# Shaping a nanobody against a NIPSNAP domain-containing protein

The target is a NIPSNAP domain-containing protein: MITCHLRYVIDPYKLAEFEEYARLWIPIVNRMGGTHHGYFLPSEGANNIAIALFSFPSLAAYEDYRTRMASDPECQAAFELDKHNRSIVSYERSFMRPVLG

The starting nanobody, numbered sequentially and not by an antibody scheme, is: QVQLQESGGGLVQPGGSLRLSCAASGFNFFAYSMSWVRQAPEKGLEWVSTIQDELGITYYKDSVKGRFTVSRDNAKNTLYLQMNSLKPEDAAQYYCARLNLGGGPYDLDGLDLRGQGTQVTVSS

A model of the two together, with the target as the first chain:
């Protein structure tokens, strides 16, 4: 099991647009072989950092997911949504070993 | 058969322009962030620009902002670098590079594939 950690720097004036983007991805990841653990938006502290966590059985399964994105209409629509809204300033992806208990 | 092949280098006068191209084959180009890096003689490798994967967010080294433009055509599996207002300090071997699936957009340590390069020469 491998967990993908996405750290987003977002435009703090576009939190609603980012939330709209985030809500699209949870069901997409779940139907494409992953397990989405949720998005975490600003509450206390920095007003421009959001985190997403999701897991796949392996890095190879994640790579297969990335390949399938290219032809998935919901993935493409989600990317076009944020290309238009520009809520995301930058993002960084890390792969982590989960310890859950 | 995973390959990156750069082209478009050459000799140009200061203030001139060049457009570099990088043809990618053998992998899902869409899924990867792509970078331009350069190396002058007897110098280390230097990051120039990155265009991120799906969202296409672009990043530039401060010294090239406003002069260079990175772009990609996912339908043609091609990365581009438009270089305007070239300076002697821009002369280098330019490489197209693929970032691994992790890491950030500025990280030279995240490059997992690089082409053979194309030479840019700026002569006064």

All structures and changes in binding described here are computed predictions, not measurements.

## The CDR2 loop and its neighbours

The first variant carries A31Q, D53I and I57F. The binder's A31 rests on target R66 and hydrogen-bonds to it through the backbone. D53 forms salt bridges with target R66 and R93 and a hydrogen bond with Y91, while I57 lies against target I88 and Y91. Under these substitutions, predicted affinity drops sharply, so the starting design stays. No reliable binding pose emerges. One likely cause is that isoleucine cannot pair with the arginines as aspartate does.

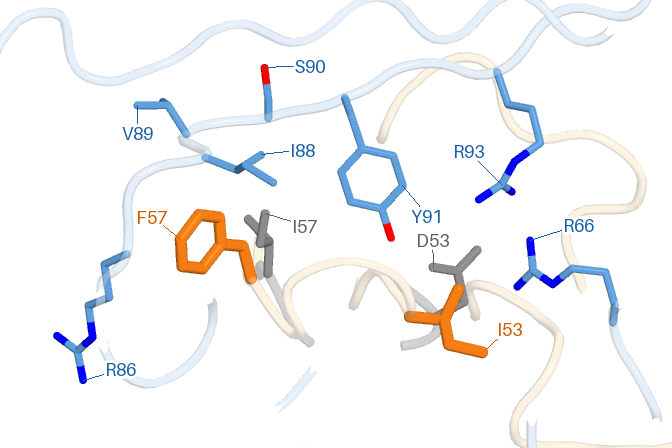
I57F and D53I laid onto the starting pose near target R66, Y91 and R93, with old side chains gray, new ones orange and target residues blue. Each close-up shows one of several predicted models, with close polar atoms joined by dashes; the text goes by what most predictions agree on, which may be fewer bonds.

Next come L55F and G103K. The binder's L55 sits among target F79, I88 and Y91, and G103 in CDR3 shares a backbone hydrogen bond with target R93. Benchmarked against the starting design, this variant ranks far lower for predicted binding. It cannot be placed with confidence, perhaps because one or both positions lack room for a larger side chain.

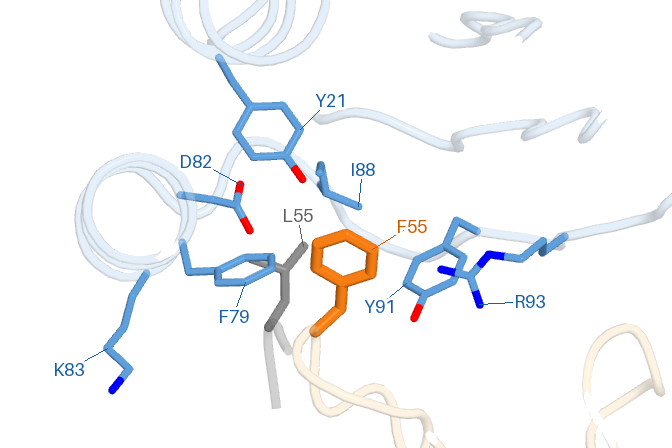
L55F among target Y21, F79, I88 and Y91.

Another variant combines L55I, Y59T and G104H. Besides the hydrophobic contacts of L55, this involves Y59, which leans on target S90, and G104, which grazes target E92. Introducing these substitutions lowers predicted affinity. H104 gains a hydrogen bond to target E92 and I57 reaches target S90, but T59 loses contact and I55 keeps only target Y91. Isoleucine branches closer to the backbone than leucine and may fill this site less well.

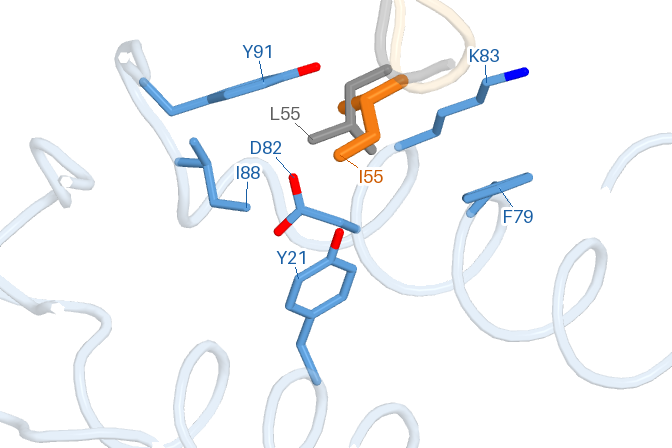
L55I near target F79, I88 and Y91.

D53T, E54D and L55E alter consecutive CDR2 residues. Between D53 and L55, the binder's E54 pairs with target R66 and R93, touches F79 and makes a backbone hydrogen bond to K83. Against the target, this form is predicted to perform far worse than the best design so far. Its pose is uncertain, but placement of charge plausibly matters: an acid leaves the arginines and another appears at a hydrophobic patch.

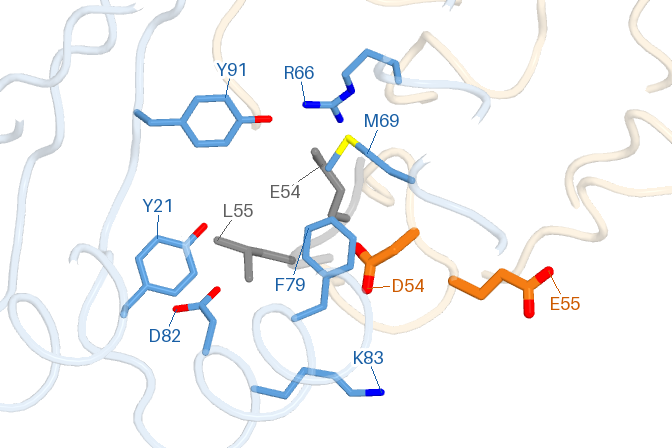
E54D and L55E near target R66, F79, D82 and K83.

Q52R is paired with L55G. The binder's Q52 lies on target Y91, which L55 also touches, and hydrogen-bonds to its backbone. Once both substitutions are made, the nanobody is expected to bind much more loosely. No dependable complex is found. Glycine presumably leaves the leucine's site empty, and arginine may be unwelcome near the target's own arginines.

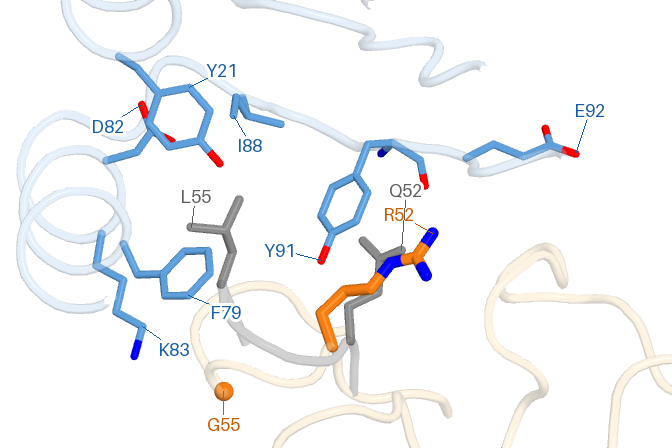
L55G and Q52R laid onto the starting pose near target F79, Y91 and E92.

## CDR3 and the target helix around Y62

F30P, D53S and L101F span all three binding loops. F30 in CDR1 covers target M69, A70 and F79, D53 holds the arginine pair, and L101 meets target Y62, E63 and F95. Under these substitutions, computed affinity goes down. F101 keeps the leucine's partners and adds target R66, but P30 loses contact and S53 offers only a hydrogen bond to R66. Those losses probably outweigh any benefit from the new ring.

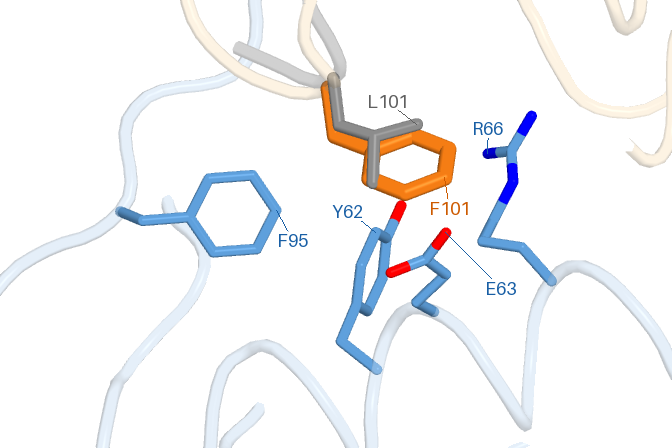
L101F beside target Y62, E63, R66 and F95.

D53A replaces the same salt-bridging aspartate, here alongside G102I and P105V. G102 only brushes target R93 and F95, as P105 does target Y91. Compared with the starting design, the variant ranks lower for predicted binding. I102 settles on target F95 and E54 finds a hydrogen bond to target Y91. However, the salt bridges at position 53 and the backbone bond from G103 to target R93 disappear, which likely costs more.

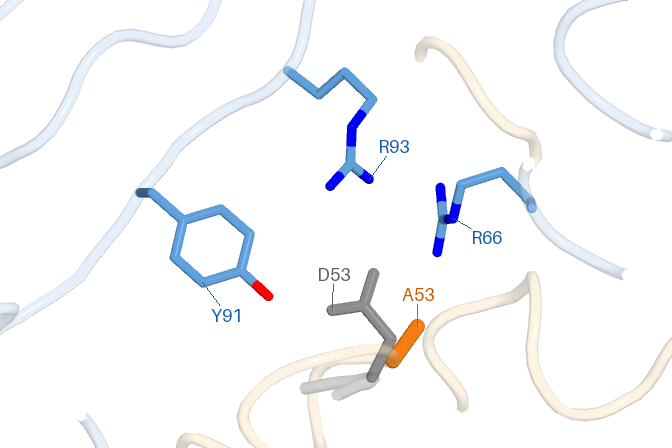
D53A facing target R66, Y91 and R93.

I57D, L101Y and G103D affect, respectively, the packing on target I88 and Y91, the contact with the target helix and the backbone bond to target R93. Introducing them greatly lowers modelled affinity. With no trustworthy pose, the cause is open, although burying an aspartate where isoleucine met nonpolar surface is probably costly.

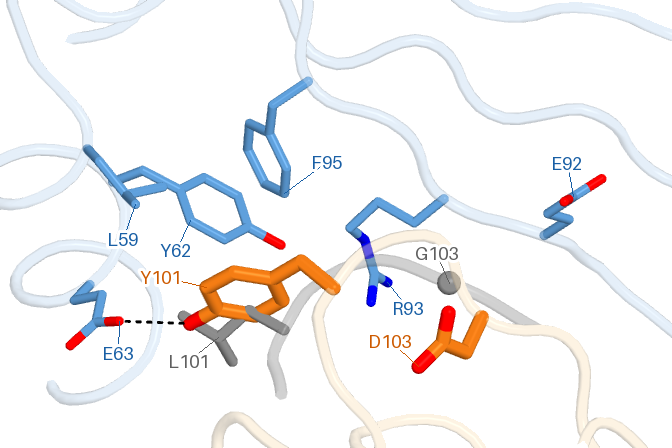
L101Y and G103D near target Y62, E63, E92 and R93.

Now consider A31S, L101W and G102Y. A31 touches target R66, L101 lies on target Y62, E63 and F95, and G102 hardly reaches the target. This form is predicted to perform better than the starting design and becomes the best design so far. S31 keeps the backbone bond to target R66, W101 spreads over target Y62, E63 and R66, and Y102 covers target F95. F30 also reaches target Q76. The two rings seem to cover more surface than leucine and glycine, though no substitution can be credited alone.

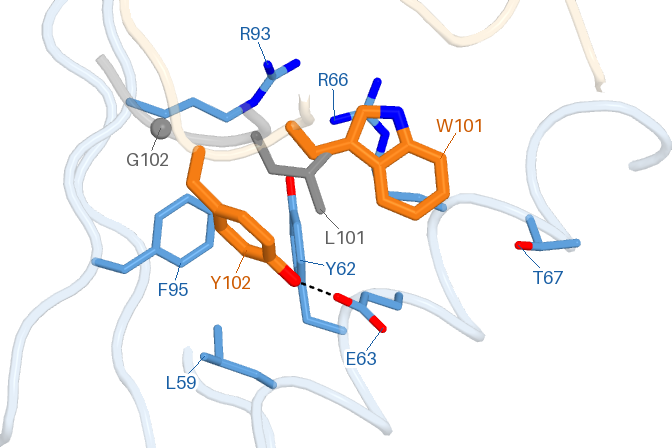
L101W and G102Y against target Y62, E63, R66 and F95.

On this new background, G104Y and D109S change CDR3 residues with no lasting target contact. With both in place, the nanobody is predicted to bind about as before, and neither is kept. Y104 rests on target E92, W101 gains a backbone hydrogen bond to target R93, and S109 stays clear of the interface. Added contacts need not bring a predicted gain.

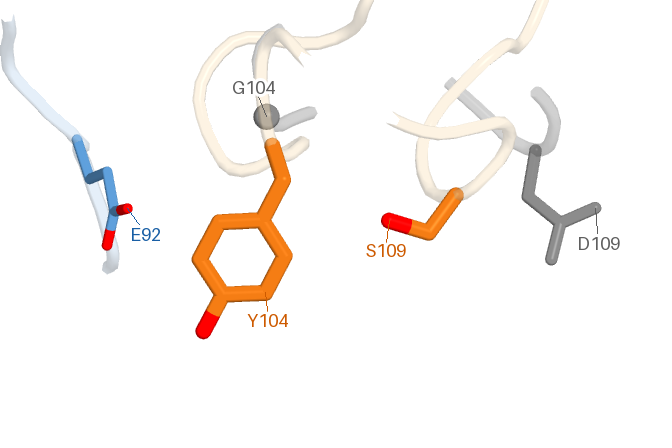
G104Y and D109S, shown with target E92.

Y59H and Y102V replace the tyrosines lying on target S90 and F95, respectively. Under this pair, predicted affinity holds roughly steady, and the tyrosines stay. H59 and V102 keep the same partners, while F30 slips off target Q76. Neither position appears to need tyrosine specifically.

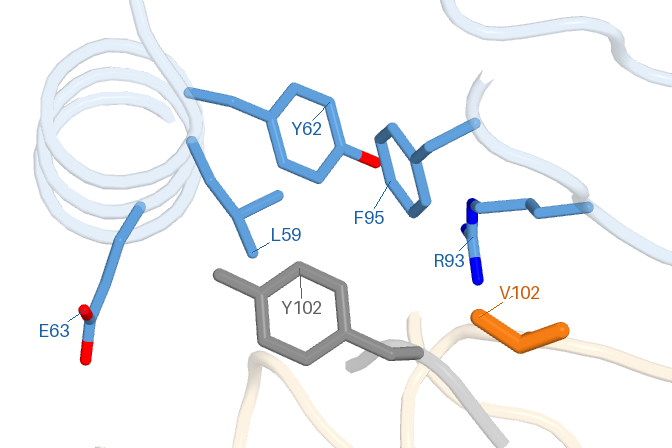
Y102V near target L59, Y62 and F95.

## The target's charged residues and the F79 patch

The next variant carries D53E, E54D and W101D. At this stage D53 pairs with target R66 and R93, E54 pairs with R66, and W101 lies along the target helix. Benchmarked against the best design so far, it ranks lower for computed binding. The swapped acids still reach both arginines between them, but D101 makes no stable contact and I57 loses target V89. Losing the tryptophan's broad surface is a likely contributor.

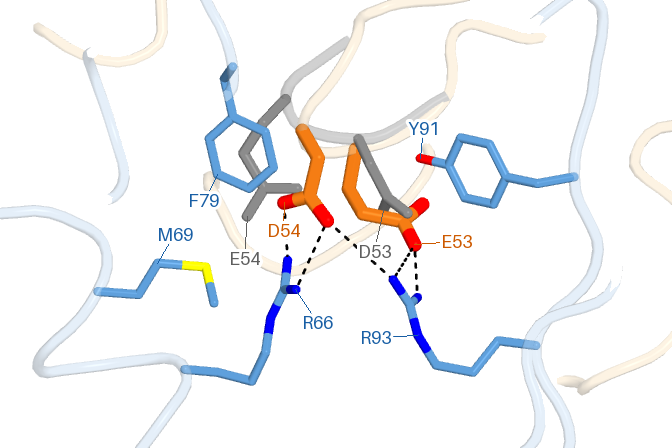
E54D and D53E near target R66, F79, Y91 and R93.

F30H, L55M and W101R each replace a hydrophobic residue. F30 touches target Q76 and F79, L55 touches target F79 and Y91, and W101 touches target Y62, E63 and R66. Introducing the three cuts predicted affinity steeply. No convincing pose remains. Greater polarity at positions 30 and 101 may be responsible, and R101 could also be repelled by target R66.

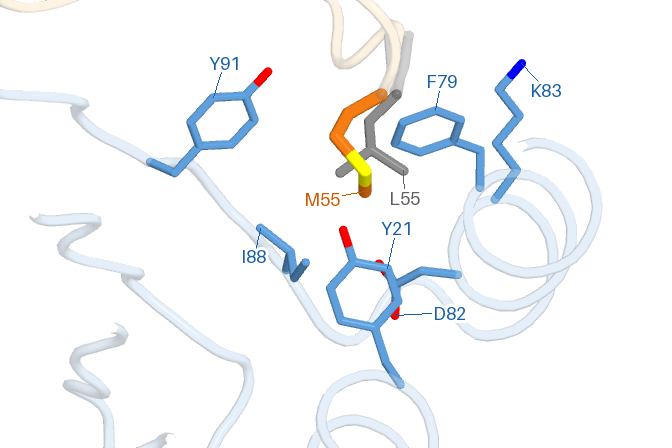
L55M among target Y21, F79, I88 and Y91.

F30S and W101T replace those same two rings while leaving L55 alone. Against the target, this form is predicted to fare far worse than the best design so far. S30 merely skims target A70, and T101 retains only target R66. An intact CDR2 apparently cannot make up for the lost packing.

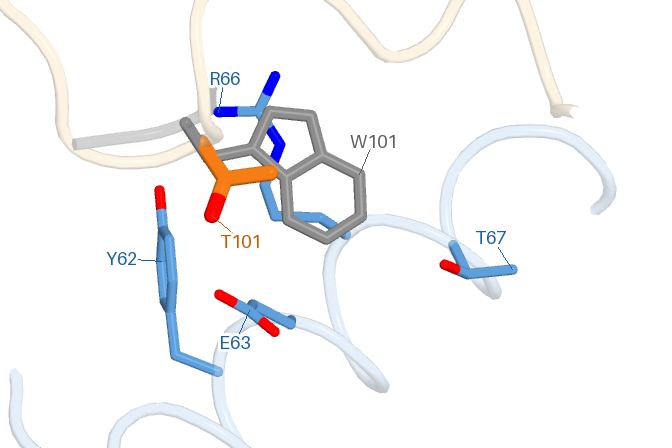
W101T beside target Y62, E63 and R66.

## Around the rim of the interface

G56D, G104Y and Y106R alter one CDR2 and two CDR3 residues, none in steady contact with the target. Once they are made, the nanobody is predicted to bind more tightly, and all three are carried forward. D56 forms a salt bridge with target K83, Y104 lies on target E92, and R106 just reaches target S90. Y59 gains a hydrogen bond to the backbone of target Y91, while E54 loses its bond to target K83. Since G104Y brought no clear gain alongside D109S, the salt bridge is an attractive explanation, but its effect is not isolated.

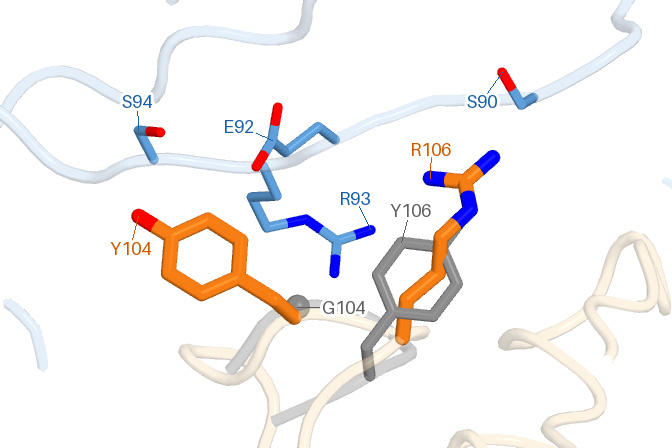
G104Y and Y106R near target S90, E92 and R93.

N28M, L55D and I57L follow. N28 in CDR1 grazes target T67 and A70, L55 now nestles among target Y21, F79 and Y91, and I57 runs along the target strand from I88 to Y91. Under these substitutions, modelled affinity falls a long way. M28 and L57 keep the earlier contacts, and E54 gains a salt bridge to target R93. D55, however, loses the aromatic cluster and sits close to target D82, so lost packing and charge repulsion are the likely causes.

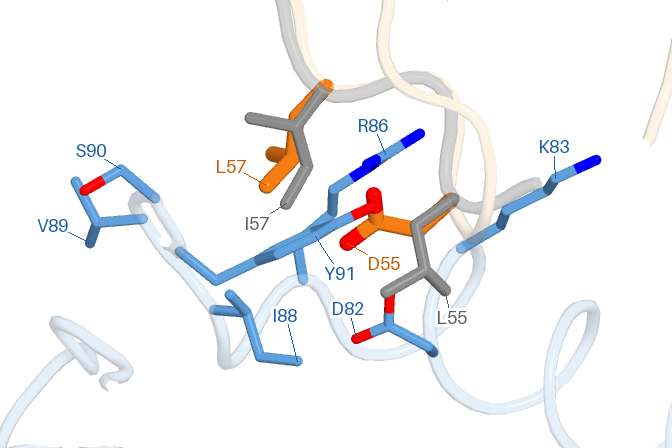
L55D and I57L near target D82, I88 and Y91.

D53E and W101E change the aspartate between the target arginines and the tryptophan now resting on target E63 and R66. Set against the best design so far, this variant ranks far lower for predicted binding. E53 keeps both salt bridges and E54 adds one to target R93, but E101 brings a negative charge close to target E63. Trading packing for repulsion probably does the damage, though the longer acid at position 53 may contribute.

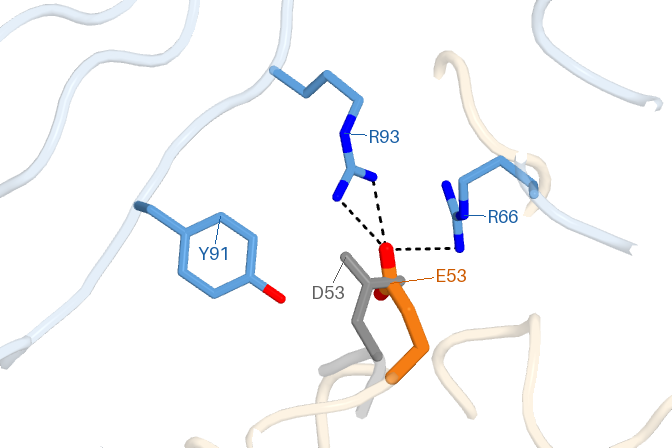
D53E facing target R66, Y91 and R93.

L99I and N100G lie just before W101 in CDR3, where neither original residue holds a contact with the target. Introducing them raises predicted affinity, and both are kept. The new residues make no lasting contact either, but Y102 now meets target Y62. The contacts explain little here; glycine may let the loop bend into a better fit.

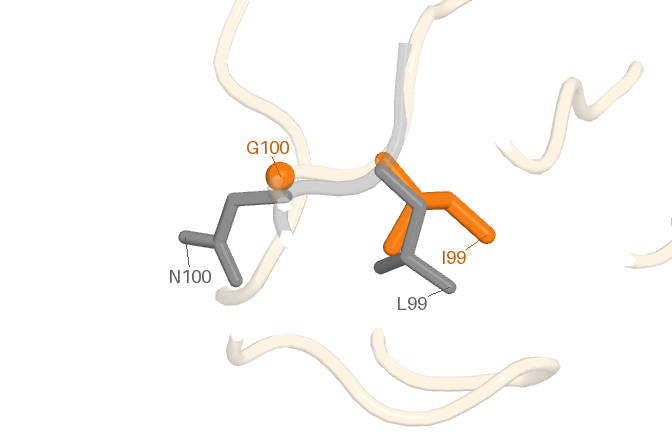
L99I and N100G, with no target residue close enough to be drawn.

## The interface as a whole

The best design overall carries A31S, G56D, L99I, N100G, L101W, G102Y, G104Y and Y106R. It ranks far above the start for predicted binding, and its interface is modelled with confidence.

Its sequence is: QVQLQESGGGLVQPGGSLRLSCAASGFNFFSYSMSWVRQAPEKGLEWVSTIQDELDITYYKDSVKGRFTVSRDNAKNTLYLQMNSLKPEDAAQYYCARIGWYGYPRDLDGLDLRGQGTQVTVSS

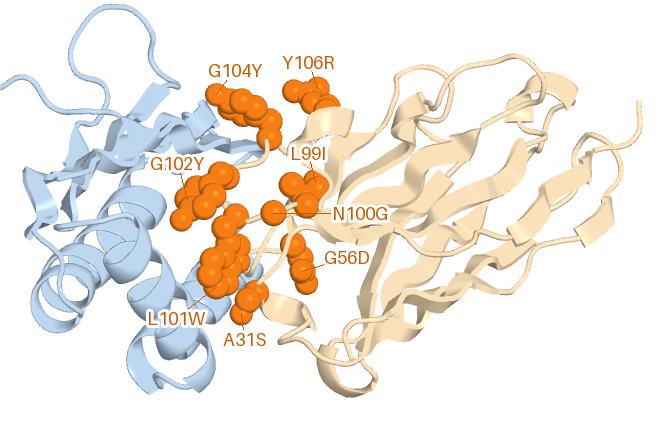
The whole final complex, with the target pale blue, the binder pale orange and side chains that differ from the start as orange spheres.

Because every variant combines substitutions, the preferences of single positions are inferences. In CDR2, the predictions favor acids facing the target's basic residues: D53 at R66 and R93, E54 at R66, and D56 at K83. Beside these they favor leucine at binder position 55, against target Y21, F79 and Y91, and an aliphatic side chain at 57 along the target strand. The binder's Q52 and Y59 supply hydrogen bonds to the backbone of target Y91.

On the target's helices, the predictions favor large rings, with phenylalanine at binder position 30 and tryptophan at 101. Position 102 suits a side chain that covers target F95, whether tyrosine or valine, and I99 with G100 may help position that loop.

The predictions disfavor removing the acid at binder position 53, placing small or polar residues at 30 and 101, and replacing L55, even with another hydrophobic residue. They also argue against charged replacements for the binder's I57 or G103, and against acids at 55 and 101, where they approach target D82 and E63.